How can an antibody cover a surface where nonpolar side chains lie among acidic and basic ones? It must shield the greasy patches from water without burying unpaired polar groups or crowding like charges together. That is the problem on this largely helical site of a colicin D immunity protein domain-containing protein from Anaerolineae.

Target sequence (possibly a single domain): MNEIKRLLNDYLNGLIPSKDFVTQFLALAGRFRDEALDLLSKNPELSTKLEKLFAKHVEGTISESEYQEQWQNLIVQTKQGAEISIKPYSLEEEIISHLFVEADAYREDPKDRRKGLNIGDDELRTEVERTLEALNKSS

Starting antibody Fv: VH: QVQLVQSGAEVKKPGSSVKVSCKVSGGSRNSLYSNWVRQAPGQGLEWMGRIKTIIDTTNYAQKFQGRVTITADESTSTAYMELSSLRSEDTAVYYCARLRSIFYVDIWGQGTMVTVSS VL: DIQMTQSPSSLSASVGDRVTITCQASQDIRKYLNWYQHKPGKAPNLLISDRRPLRTGVPSRFSGSGSGTHFTFTISSLQPEDIATYYCQHFARRYGFTFGQGTKLEIK

Numbering is sequential along each chain, and residues without a VH or VL label belong to the target. All structures and changes in binding are computed predictions, and none has been confirmed by measurement. The starting design is the initial lead.

## Mutant 1

VH S31, in CDR-H1, only grazes target L91. What does VH S31->Y do?

Result: The mutation is predicted to be tolerated, and the current lead stays. The tyrosine rests against L91 and hydrogen-bonds to E94, but the VH R98 salt bridge to E94 and the VL R52 contact with L37 disappear. Gains and losses may cancel.

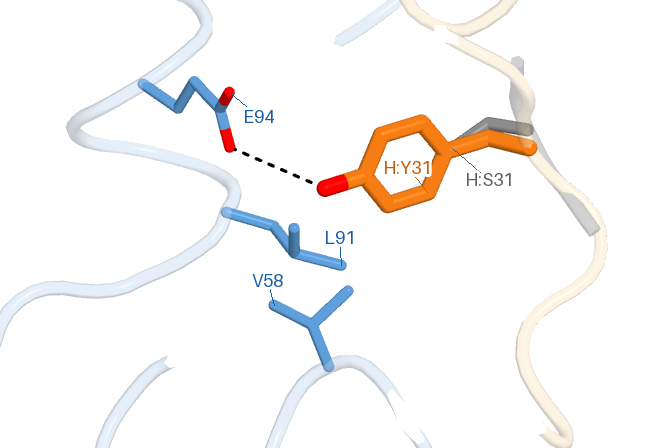
VH S31->Y near target V58, L91 and E94, with the old side chain gray, the new one orange and target residues blue. Each close-up shows one of several predicted models, with close polar atoms joined by dashes; some don't hold up in repeat predictions, and the text doesn't count them.

## Mutant 2

VH I55, in CDR-H2, lies against target H98 and R130. How does the larger ring of VH I55->W fare?

Result: Predicted affinity is lower, so the mutation is dropped. The mutant cannot be placed reliably on the target, leaving no contacts to interpret. The indole may be too bulky, but that is conjecture.

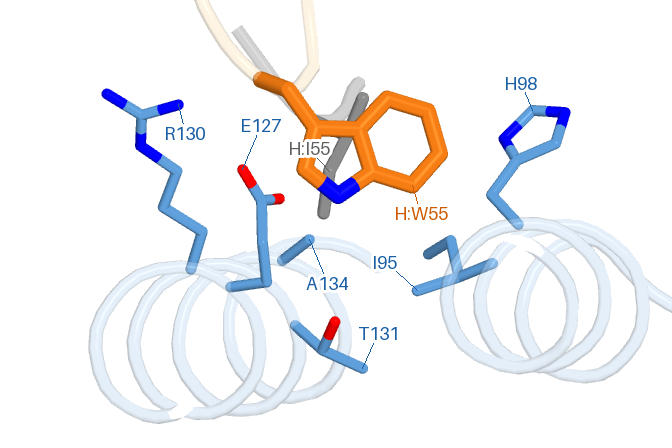
VH I55->W with target I95, H98, E127, R130, T131 and A134.

## Mutant 3

What if the same isoleucine, beside H98 and R130, is shortened by VH I55->V?

Result: Predicted affinity is about the same, and isoleucine stays. Valine touches I95 and H98, while VH I54 loses L91 and VH R98 loses its bridge to E94. A smaller branched side chain apparently serves about as well.

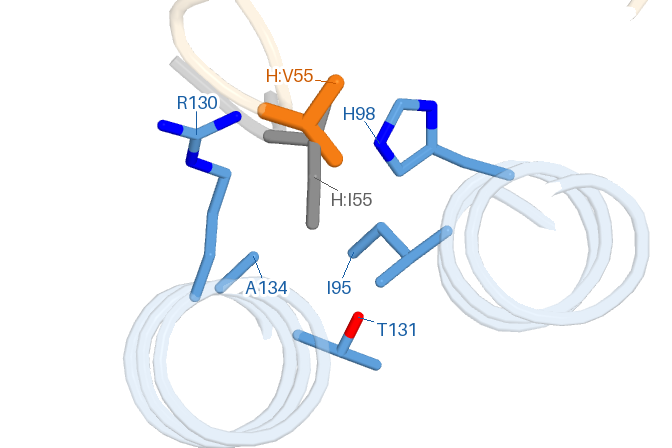
VH I55->V with target I95, H98, R130, T131 and A134.

## Mutant 4

VH I55 contacts H98 and R130, whereas VL D50, in CDR-L2, has no stable partner. What follows from VH I55->Y + VL D50->E?

Result: The pair is expected to reduce affinity and is discarded. Tyrosine meets H98 and A134, and glutamate forms a salt bridge with R33. The antibody shifts, gaining contacts with D104 but losing those of VH D56 and VH T57 with R130. Together with the tryptophan result, this suggests that rings fit poorly at VH 55, although the two mutations are not separated.

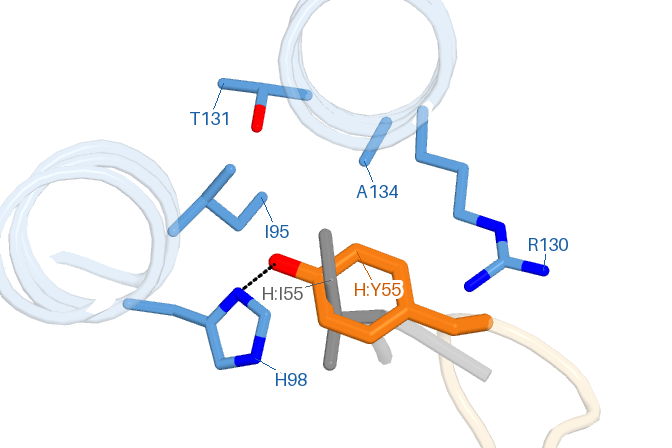
VH I55->Y with target I95, H98, R130, T131 and A134.

## Mutant 5

VL T56, in CDR-L2, both touches and hydrogen-bonds to target T48. Does VL T56->Y make a difference?

Result: No clear change in affinity is predicted, and the current lead stands. Tyrosine leans on T48 without the hydrogen bond, and VH I55 gains contact with I95. The added packing perhaps offsets the lost bond.

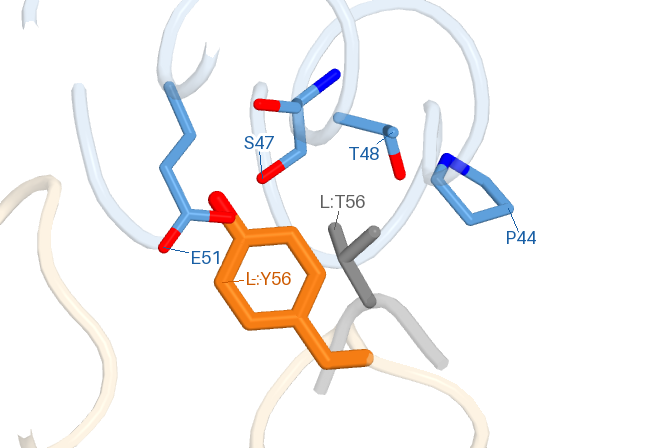
VL T56->Y with target P44, S47, T48 and E51.

## Mutant 6

VH Y104, in CDR-H3, makes no lasting contact with the target. What is the effect of a flexible nonpolar chain, VH Y104->M?

Result: The substitution is predicted to be tolerated but is not adopted. Methionine only brushes E51, so it seems to add little. Elsewhere, a salt bridge forms between VL R93 and E102 as the one between VH R98 and E94 is lost.

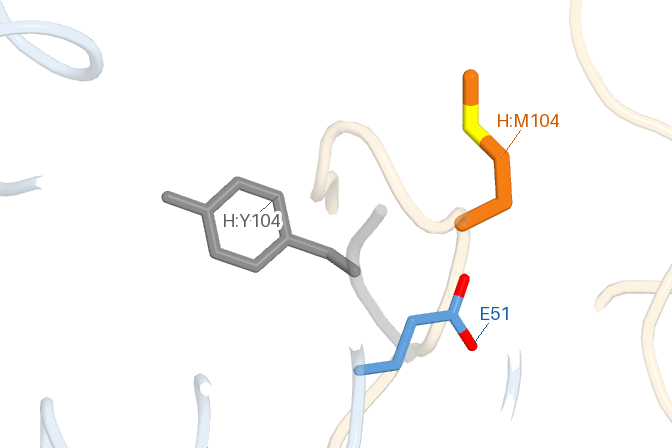
VH Y104->M near target E51, with the old binder laid onto the new pose.

## Mutant 7

What happens if that unengaged tyrosine loses just its hydroxyl, in VH Y104->F?

Result: Predicted affinity is higher, and this mutant becomes the current lead. The ring settles against L50, E51, F54 and Y89. This largely nonpolar patch probably suits a flat ring that has no hydroxyl to strip of water, which would explain why neither tyrosine nor methionine matches it.

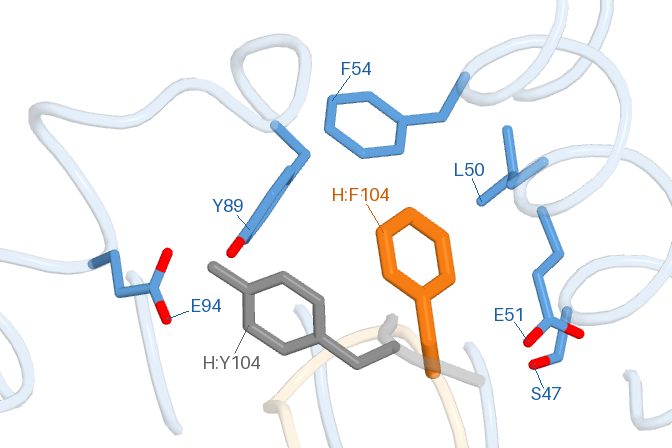
VH Y104->F with target S47, L50, E51, F54, Y89 and E94.

## Mutant 8

VH F104 now sits against L50, E51, F54 and Y89. How does the design respond to VH F104->G?

Result: Removing the side chain is predicted to be damaging, so phenylalanine stays. Glycine holds no stable contact. VH F103 picks up E51, but VH I102 loses R33 and L37, and VH D56 loses its backbone hydrogen bond to R130. Lost packing and a more flexible loop could both contribute.

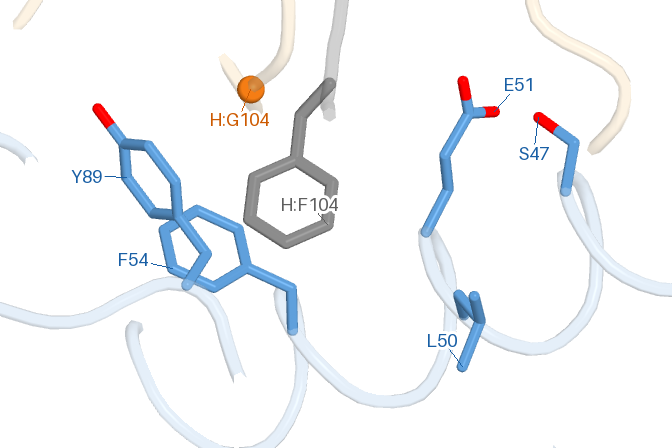
VH F104->G with target S47, L50, E51, F54 and Y89.

## Mutant 9

VH F103, in CDR-H3, contacts A36, L40, W71, I86 and Y89, and its backbone hydrogen-bonds to S47. VL R93, in CDR-L3, touches L117 and hydrogen-bonds to its backbone. What comes of VH F103->E + VL R93->H?

Result: Predicted affinity is lower, and neither mutation is kept. Glutamate merely skims Y89, histidine hardly reaches G116 and L117, and CDR-H2 loses contacts with L91 and R130. A carboxylate is probably ill suited to such nonpolar surroundings, though either mutation could be responsible.

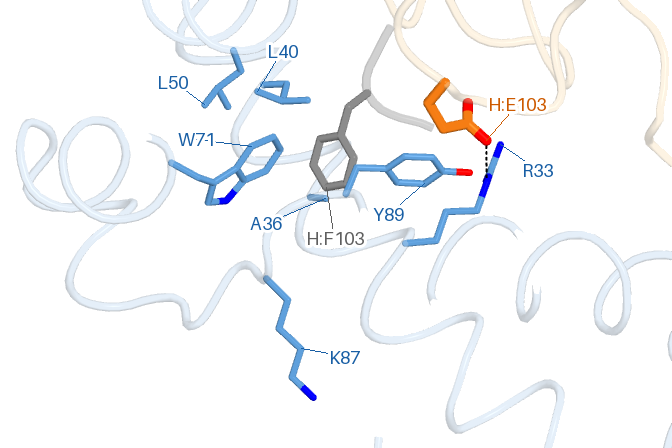
VH F103->E with target R33, A36, L40, L50, W71, K87 and Y89.

## Mutant 10

In the current lead, VH S28 of CDR-H1 has only slight contact with V58. Does VH S28->N matter?

Result: It is predicted to be neutral, and serine is retained. Asparagine makes a similarly faint contact, now with L91, which suggests a position at the rim of the interface.

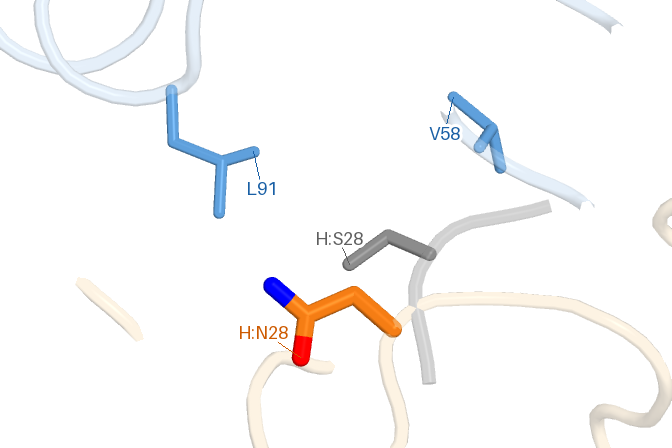
VH S28->N with target V58 and L91.

## Mutant 11

VH R100, in CDR-H3, lies close to target R33, which is also positive. What does the charge reversal VH R100->E do?

Result: It is expected to enhance affinity and joins the current lead. Glutamate only grazes E94 and forms no salt bridge with R33, so relief of repulsion is the likelier explanation. New contacts elsewhere may help: VH S101 hydrogen-bonds to E94, VH R98 pairs with E51, and VH V2 also touches E51.

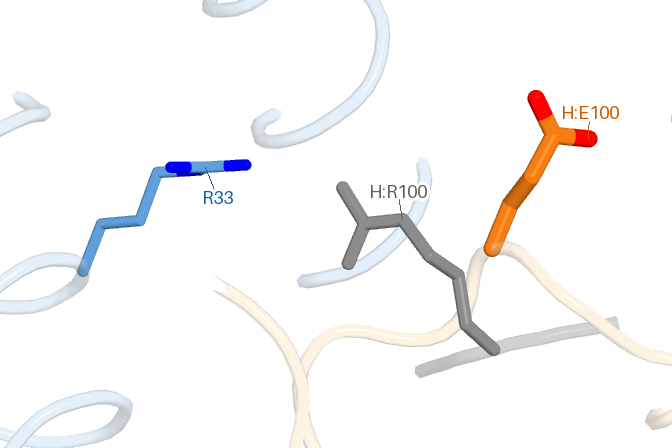
VH R100->E with target R33.

## Mutant 12

VH N30, in CDR-H1, brushes L91, while VH I54, in CDR-H2, rests on L91, E94 and I95. How does VH N30->R + VH I54->R compare?

Result: Predicted affinity is much lower, and the pair is rejected. VH R30 scarcely reaches V58, and VH R54 only skims L91 and A134. The VH S101 bond to E94 and the VH I102 contact with S97 are lost too. Replacing a snug isoleucine with a long charged chain is a plausible cause, but this mutant alone cannot establish it.

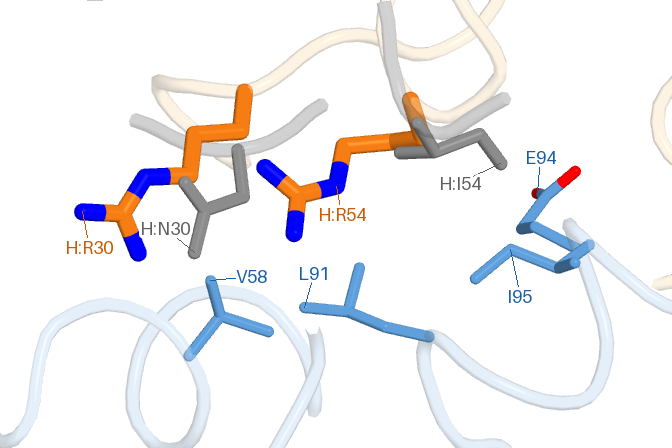
VH I54->R and VH N30->R with target V58, L91, E94 and I95.

## Mutant 13

VH F103 contacts A36, L40, W71 and Y89, with a backbone hydrogen bond to S47, and VL R93 lies against V101. What is the effect of VH F103->L + VL R93->G?

Result: The combination is predicted to be advantageous, and both mutations enter the current lead. Leucine nestles against E51, F54 and Y89, while glycine lightly touches V101 and E102. VL R94 trades its salt bridge with E102 for a backbone hydrogen bond, and VL Y95 gains contact with L117 and a hydrogen bond to the N118 backbone. Leucine keeps its position nonpolar and glycine may let CDR-L3 settle closer, but neither can be credited alone.

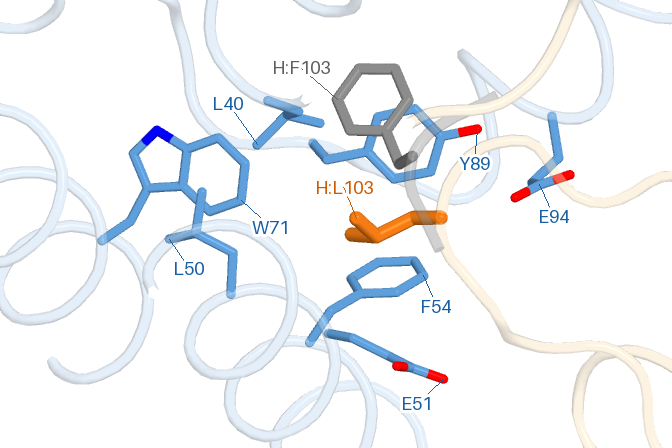
VH F103->L with target L40, L50, E51, F54, W71, Y89 and E94.

## Mutant 14

VH F104 now covers F54, A55 and V58, and VL H90, in CDR-L3, just reaches L117. What about VH F104->N + VL H90->F?

Result: These mutations are expected to reduce affinity and are not carried forward. VL F90 sits against L117 and VL R52 gains a salt bridge with E51, but asparagine keeps only faint contact with F54 and A55. Contacts with S97 and L40 also disappear. Losing the VH ring is the likely cost, as with glycine, though the VL mutation may contribute.

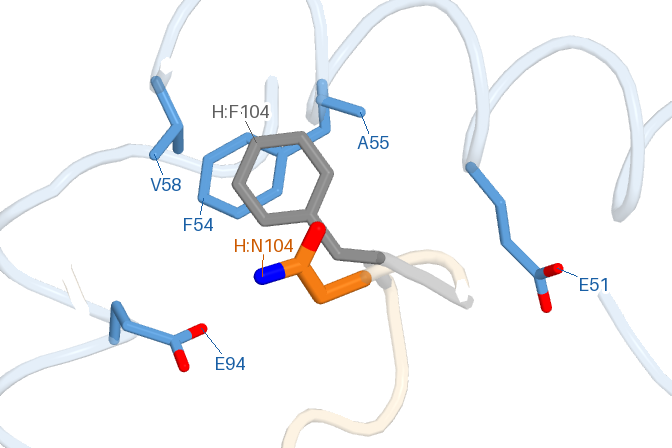
VH F104->N with target E51, F54, A55, V58 and E94.

## Mutant 15

VH N30 rests against L91 in the current lead. What does VH N30->R do on its own?

Result: Predicted affinity is essentially unchanged, and asparagine stays. Arginine contacts V58 instead of L91. This points to VH I54->R as the main problem in mutant 12, although the background has since changed.

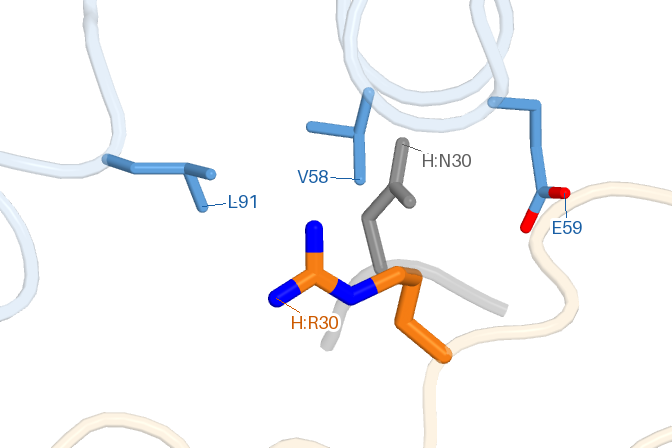
VH N30->R near target V58, E59 and L91, with the old binder laid onto the new pose.

## What the target wants

The best design is mutant 13, carrying VH R100->E + VH F103->L + VH Y104->F + VL R93->G. Its predicted affinity is much higher than that of the starting design, and its interface is modelled with confidence.

Final sequence: VH: QVQLVQSGAEVKKPGSSVKVSCKVSGGSRNSLYSNWVRQAPGQGLEWMGRIKTIIDTTNYAQKFQGRVTITADESTSTAYMELSSLRSEDTAVYYCARLESILFVDIWGQGTMVTVSS VL: DIQMTQSPSSLSASVGDRVTITCQASQDIRKYLNWYQHKPGKAPNLLISDRRPLRTGVPSRFSGSGSGTHFTFTISSLQPEDIATYYCQHFAGRYGFTFGQGTKLEIK

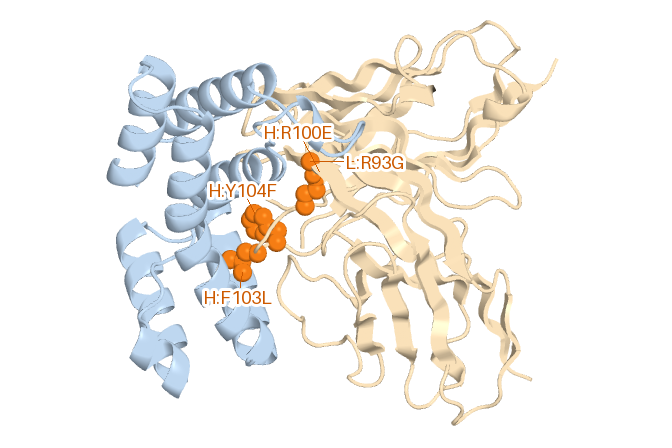
The whole final complex, with the target pale blue, the binder pale orange and side chains that differ from the start as orange spheres.

The predictions favor nonpolar side chains in CDR-H3: phenylalanine at VH 104 against F54, A55 and V58, and leucine at VH 103 against E51, F54 and Y89. In CDR-H2 they favor branched aliphatic residues, with VH I54 on L91 and I95, and isoleucine or valine at VH 55 beside H98. Glutamate is preferred to arginine at VH 100.

Polar contacts complete the modelled interface. VH Y33 and VH S101 hydrogen-bond to E94, while VL R30, VL R55 and VL R94 pair with D104, E51 and E127, respectively. VL Y95 covers G116 and L117, with glycine at VL 93 favored alongside the VH leucine.

The predictions argue against glycine at VH 104, tryptophan at VH 55 and a positive charge at VH 100 near R33. On the less direct evidence of paired mutations, they also disfavor arginine at VH 54, tyrosine at VH 55, glutamate at VH 103 and asparagine at VH 104.